Client: The target is succinate dehydrogenase assembly factor 2 from Rudaea sp.: MRELDQLLGWWLDARYERAGTEAKAAFAELLEQPDPELWHWLQGHGAPSDVRWRAVIDEIRTRDHV

The starting nanobody, numbered sequentially along its chain, is: QVQLVESGGGLVQAGGSLRLSCAASRRISSFFKMAWFRQAPGKEREFVAKIDMVRGTTTYGDSVKGRFTISRDKGKNTVYLQMDSLKPEDTAVYYCAASLTRSSGFYPEEYDYWGQGTQVTVSS

Folding the sequences together gives this model.
Amino acid sequence: MRELDQLLGWWLDARYERAGTEAKAAFAELLEQPDPELWHWLQGHGAPSDVRWRAVIDEIRTRDHV
Amino acid sequence: QVQLVESGGGLVQAGGSLRLSCAASRRISSFFKMAWFRQAPGKEREFVAKIDMVRGTTTYGDSVKGRFTISRDKGKNTVYLQMDSLKPEDTAVYYCAASLTRSSGFYPEEYDYWGQGTQVTVSS
């Protein structure tokens, strides 16, 4: 799904290199999740139970409001 | 705009080695994956090797497994293909590619950016 690649690609480009070990691991785990789950969360229609995943998702959802 | 520039191709005798380089105009850590493909005359572009930029996992085509090694140097924004035990069948133009997608990475259409290619010729 191209829209998801763009959203996740933003975090990879803007955050991954300087992210801590916990956030890097969370991002890698999120990349393995099914597209419907990722889309659901990124549209604000729920949240993952994992607090680390939620933090990454929240950063992506607010990426233009820093 | 992203540029990928391959180098290191040339003429080598069978059993020899070459190392190809692919220099990127932006941080290679910003791609999901990078790969090498090759195309011999009259054939379709063939998957050679890929590296996942998030986990560092490498994957190889069956015909090159055990002989070729893909690697990266993030500081130089460069991906390498070390080619050992070269055979005449390895003769092709070798292309570097990079992807902004989470696709499998085995098919050329899954890649967003391509280099111009470097010729590798293996003589018997």

Consultant: All the structures and binding outcomes here are computed predictions, not measurements.

Client: What does R102K in the binder's CDR3 do?

Consultant: It is predicted to destabilize the complex greatly. R102 forms salt bridges with target D5 and D35, hydrogen-bonds to D5 through its backbone, and rests against L8 and L31. The lysine variant has no reliable pose to inspect, but positive charge alone is apparently not enough. The starting design remains the template.

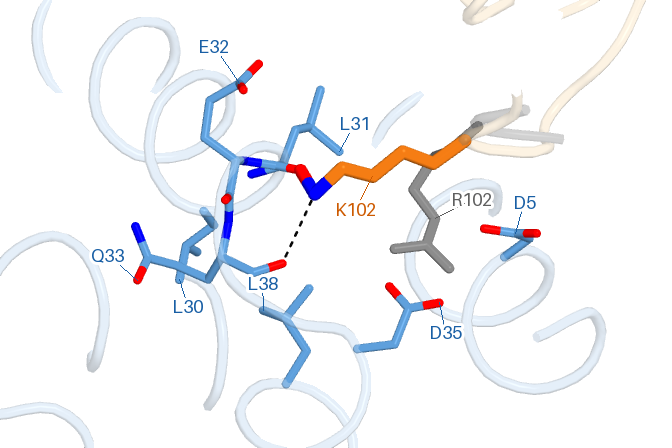
R102K with target D5, L30, L31, E32, Q33, D35 and L38, showing the old side chain in gray, the new in orange and target residues in blue. Each close-up shows one of several predicted models, with close polar atoms joined by dashes; the discussion ignores those that don't recur across predictions.

Client: And T101S, next door?

Consultant: This substitution is predicted to stabilize the complex. T101 lies against target D5, whereas serine hydrogen-bonds to it. Dropping the methyl group may let the hydroxyl turn toward the carboxylate. T101S enters the template.

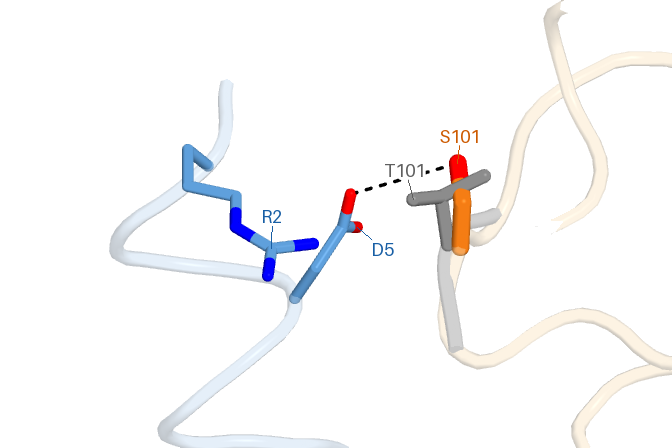
T101S beside target R2 and D5.

Client: How does L100Q, also in CDR3, fare?

Consultant: The prediction is a less stable complex, so leucine stays. Either residue only grazes target D5, and the contacts do not explain the difference.

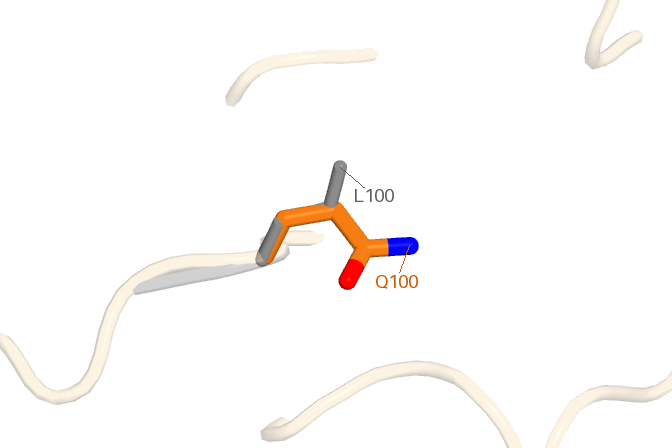
L100Q, with no target residue near enough to draw.

Client: What about R27P in CDR1?

Consultant: A large destabilization is predicted. R27 pairs with the acidic target residues D13 and E17 and hydrogen-bonds to the D13 backbone. Proline has neither the charge nor a hydrogen-bond donor, and merely brushes E17. Binder R55 gains a hydrogen bond to the backbone of target A28, apparently too little to compensate. The template keeps R27.

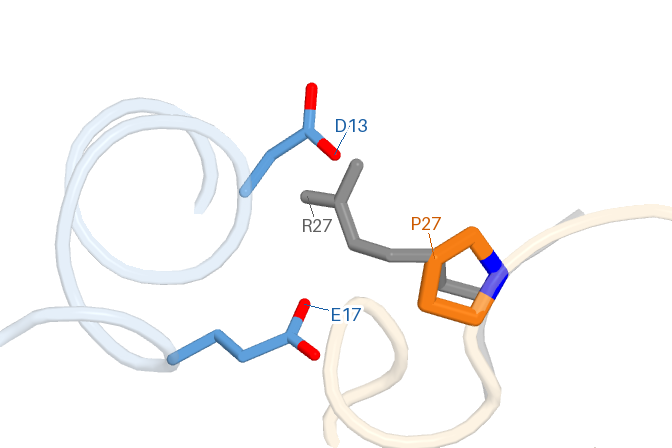
R27P near target D13 and E17.

Client: What happens with R55G in CDR2?

Consultant: It is predicted to stabilize the complex. The arginine's contact with target A28 and its salt bridge to E32 disappear, and the backbone hydrogen bond to target Y16 moves from binder V54 to G55. Glycine's flexibility may let the loop settle in a way that outweighs the lost charge pair. R55G is carried forward alongside T101S.

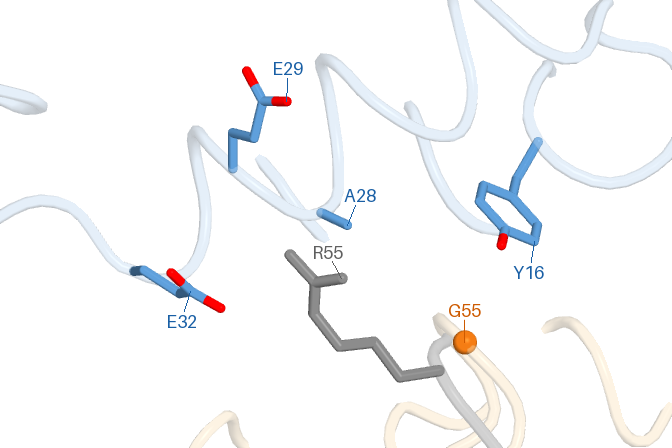
R55G with target Y16, A28, E29 and E32.

Client: And F31D in CDR1?

Consultant: That is predicted to destabilize the complex severely, and is not kept. Both side chains have only marginal contact with target L12, but the neighbors change: binder R27 loses its salt bridge to target E17, while binder S30 and F32 gain contact with target G9 and D5, respectively. The phenylalanine may support the loop's shape.

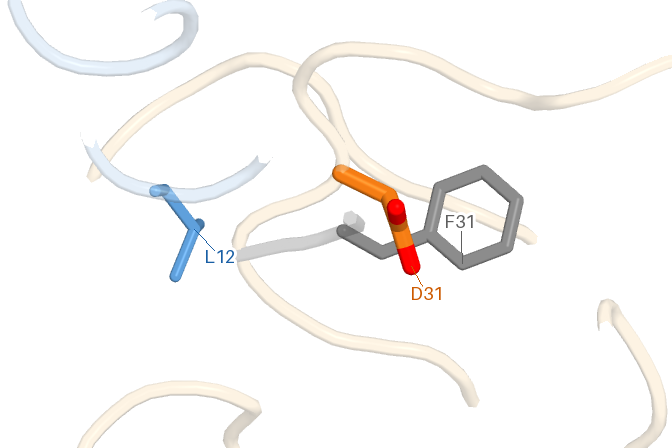
F31D next to target L12.

Client: What comes of combining M34V+M53I+S104R+F106Y?

Consultant: Together they are predicted to stabilize the complex, and this variant becomes the template. In CDR2, M53 skims target Y16, and isoleucine skims L12 as well. Position 34 in CDR1 and positions 104 and 106 in CDR3 make no lasting target contact before or after. Elsewhere, binder S29 comes to rest on target E17, and binder S30 trades simple contact with target D13 for a hydrogen bond. That suggests a subtle adjustment of CDR1, though no single substitution can take the credit.

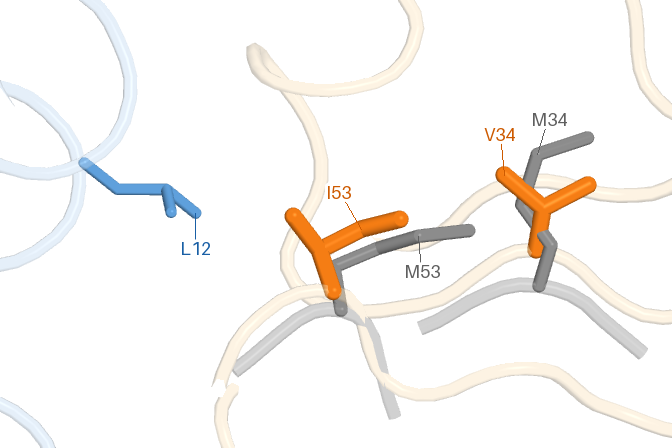
M53I and M34V, with target L12.

Client: What does L100W do in this template?

Consultant: The modelled complex is far less stable, so L100 remains. Tryptophan, like leucine, scarcely reaches target D5, leaving the result unexplained by contacts. Since glutamine also fares poorly, leucine may suit the loop's own structure.

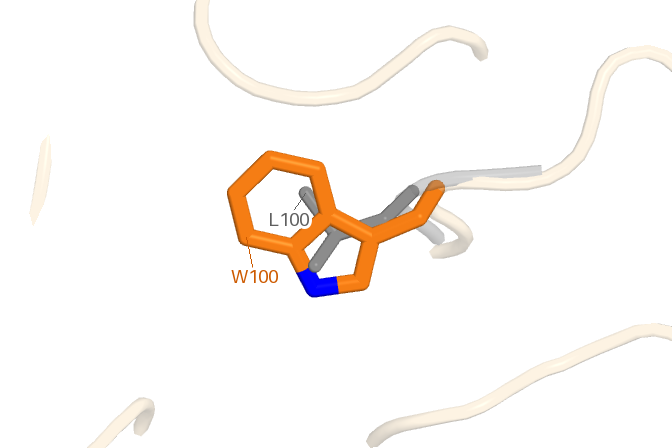
L100W, with no target residue within drawing range.

Client: How about R102M?

Consultant: It is predicted to destabilize the complex sharply, and is set aside. In the template, R102 lies along target D5, L8 and L31 and forms salt bridges with D5 and D35. Methionine offers a long nonpolar chain but no charge for those aspartates. That is a plausible cause, although the variant cannot be placed on the target with confidence.

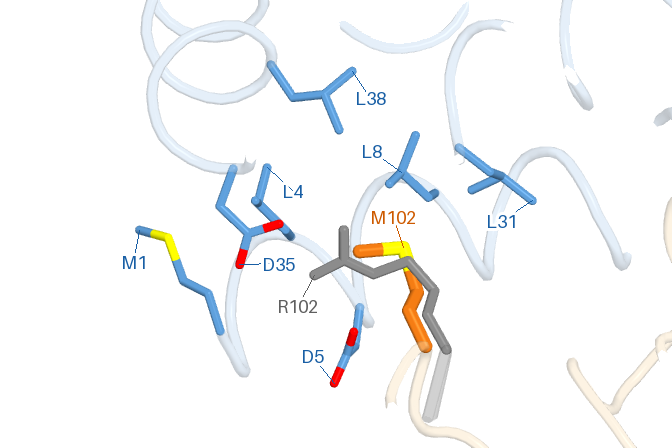
R102M among target M1, L4, D5, L8, L31, D35 and L38.

Client: And S101V?

Consultant: Valine is predicted to destabilize the complex. S101 only lightly touches target D5 in the current template, while valine presses against it. Added contact need not help when it puts a nonpolar group beside a carboxylate. Threonine and valine both trail serine, suggesting that a branched side chain fits poorly here. S101 stays.

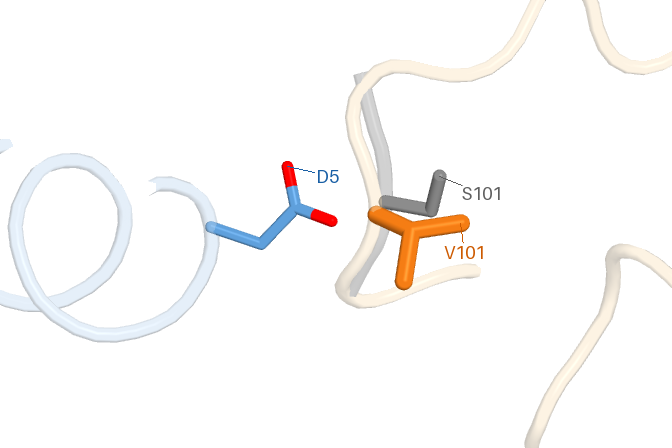
S101V beside target D5.

Client: What does R102K give on the current template?

Consultant: Destabilization is again predicted, though less severe than before. This time there is a pose to read: lysine contacts target L4, L8 and L31, keeps the D35 salt bridge and makes a backbone hydrogen bond to D5. Binder F32 also gains contact with target F27. The salt bridge to D5 is missing, however, which suggests that arginine's broad guanidinium group serves both aspartates better. R102 is retained.

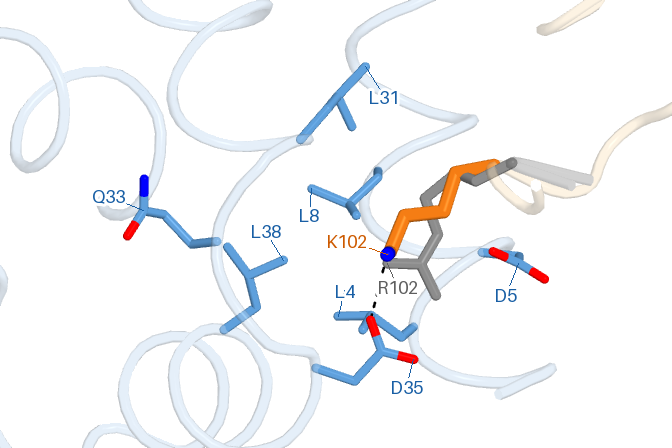
R102K with target L4, D5, L8, L31, Q33, D35 and L38.

Client: What about F31K in CDR1?

Consultant: A much less stable complex is predicted, and the template is unchanged. Contact with target L12 remains faint, but binder S29 loses its hydrogen bond and packing with target E17, and binder S30 loses its hydrogen bond to target D13. Either charge at position 31 thus disturbs neighboring contacts, consistent with the aromatic ring holding CDR1 in shape.

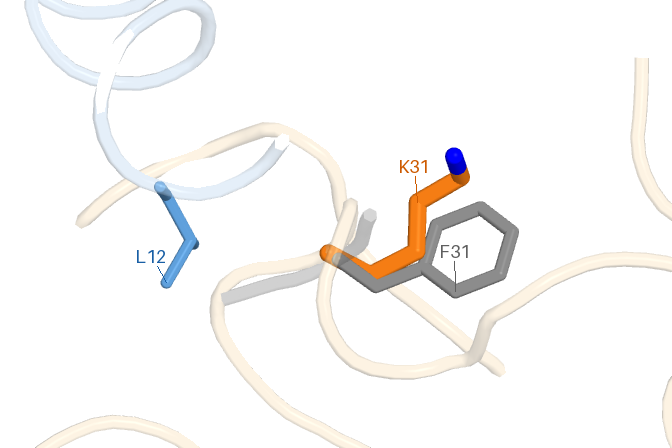
F31K near target L12.

Client: How does R27I+S29P+F32Y+I53L, across CDR1 and CDR2, turn out?

Consultant: This variant is predicted to destabilize the complex greatly, and is dropped. It replaces R27, which pairs with target D13; S29, which hydrogen-bonds to target E17; F32, which nestles against target L8, G9, L12 and L31; and I53, at the fringe of target L12 and Y16. No dependable pose emerges. Lost polar bonds or a hydroxyl in a nonpolar patch could each hurt, but their effects cannot be separated.

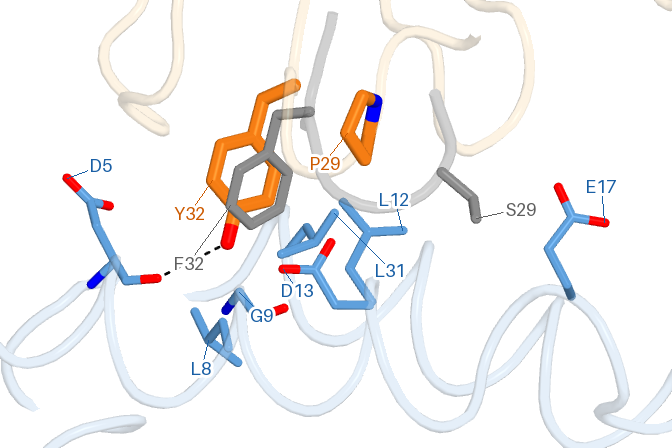
F32Y and S29P with target D5, L8, G9, L12, D13, E17 and L31.

Client: And S30R+V54W+S101K+R102L, involving all three loops?

Consultant: Strong destabilization is predicted, so none of these is adopted. In the template, S30 hydrogen-bonds to target D13, V54 fits against target Y16, F27, A28 and L31, and S101 brushes target D5. Leucine cannot reproduce the salt bridges of R102, and tryptophan may crowd the valine's site. With the binding arrangement uncertain and everything changed at once, the blame cannot be apportioned.

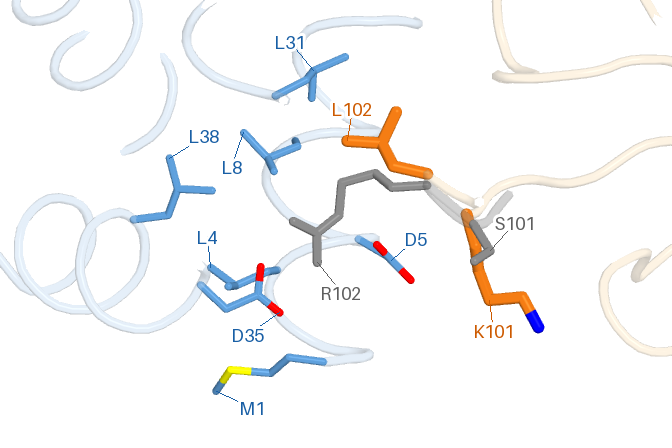
R102L and S101K, overlaid on the template's pose, with target M1, L4, D5, L8, L31, D35 and L38.

Client: What does F32L do alone?

Consultant: It is predicted to destabilize the complex markedly, so F32 stays. The ring covers target L8, G9, L12 and L31, whereas the leucine variant finds no convincing placement. A glycine leaves a hollow in a helix surface, and a broad, flat ring may fill the one at G9 better than leucine can.

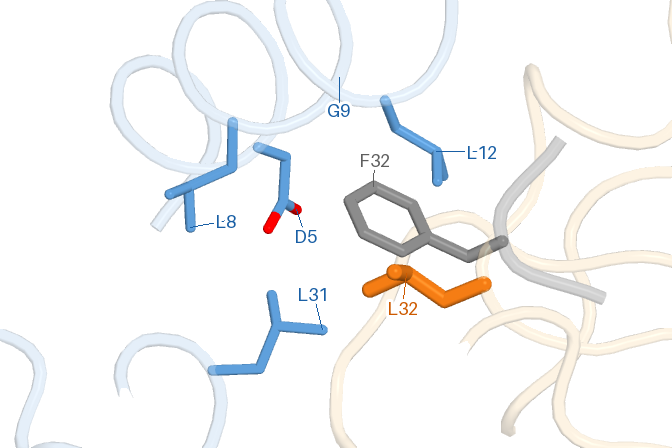
F32L facing target D5, L8, G9, L12 and L31.

Client: And F32I?

Consultant: Here too the predicted loss of stability is large, and the substitution is rejected. No trustworthy pose shows whether isoleucine reaches the patch that F32 covers. Both aliphatic replacements fare badly, implying that size and shape matter beyond hydrophobicity.

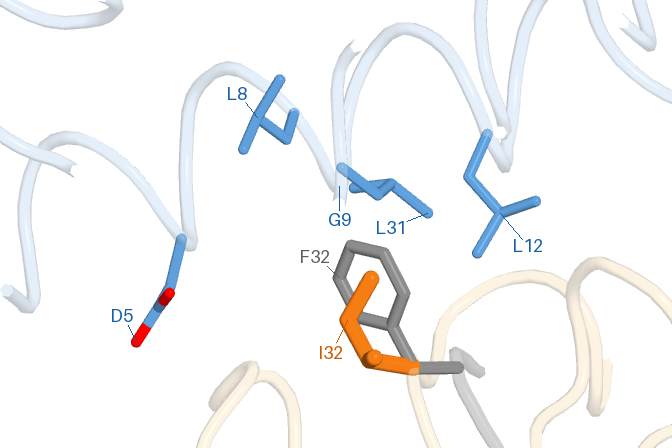
F32I with target D5, L8, G9, L12 and L31.

Client: Which design is best overall?

Consultant: The template carrying M34V+M53I+R55G+T101S+S104R+F106Y, which is predicted to form a far more stable complex than the starting design, with a confidently modelled interface: QVQLVESGGGLVQAGGSLRLSCAASRRISSFFKVAWFRQAPGKEREFVAKIDIVGGTTTYGDSVKGRFTISRDKGKNTVYLQMDSLKPEDTAVYYCAASLSRSRGYYPEEYDYWGQGTQVTVSS

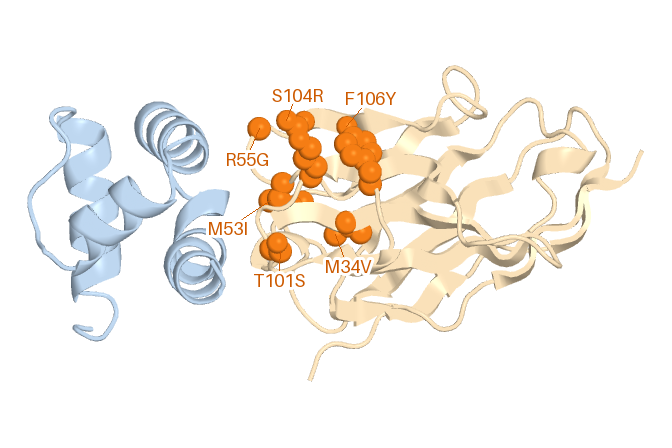
The whole final complex, with the target in pale blue, the binder in pale orange and side chains that differ from the start as orange spheres.

Client: So what does this target want from a binder?

Consultant: The predictions favor covering a largely helical, nonpolar patch while pairing with the acidic residues around it. Binder F32 supplies an aromatic ring for target L8, G9, L12 and L31, and binder V54 a compact nonpolar group for target Y16, F27, A28 and L31. At binder position 102, arginine is preferred, lying across the leucines while bridging target D5 and D35.

Along the other acidic edge, binder R27 and S30 engage target D13, while binder S29 and framework R72 engage target E17, so positive charges and small hydroxyl groups suit that region. The predictions also favor serine at binder position 101 and glycine at 55, whose backbone bonds to target Y16.

In the binder, they argue against leucine or isoleucine at 32, lysine or methionine at 102, proline at 27 and branching at 101. They also disfavor charges in place of F31, and glutamine or tryptophan in place of L100, even though those positions hardly meet the target.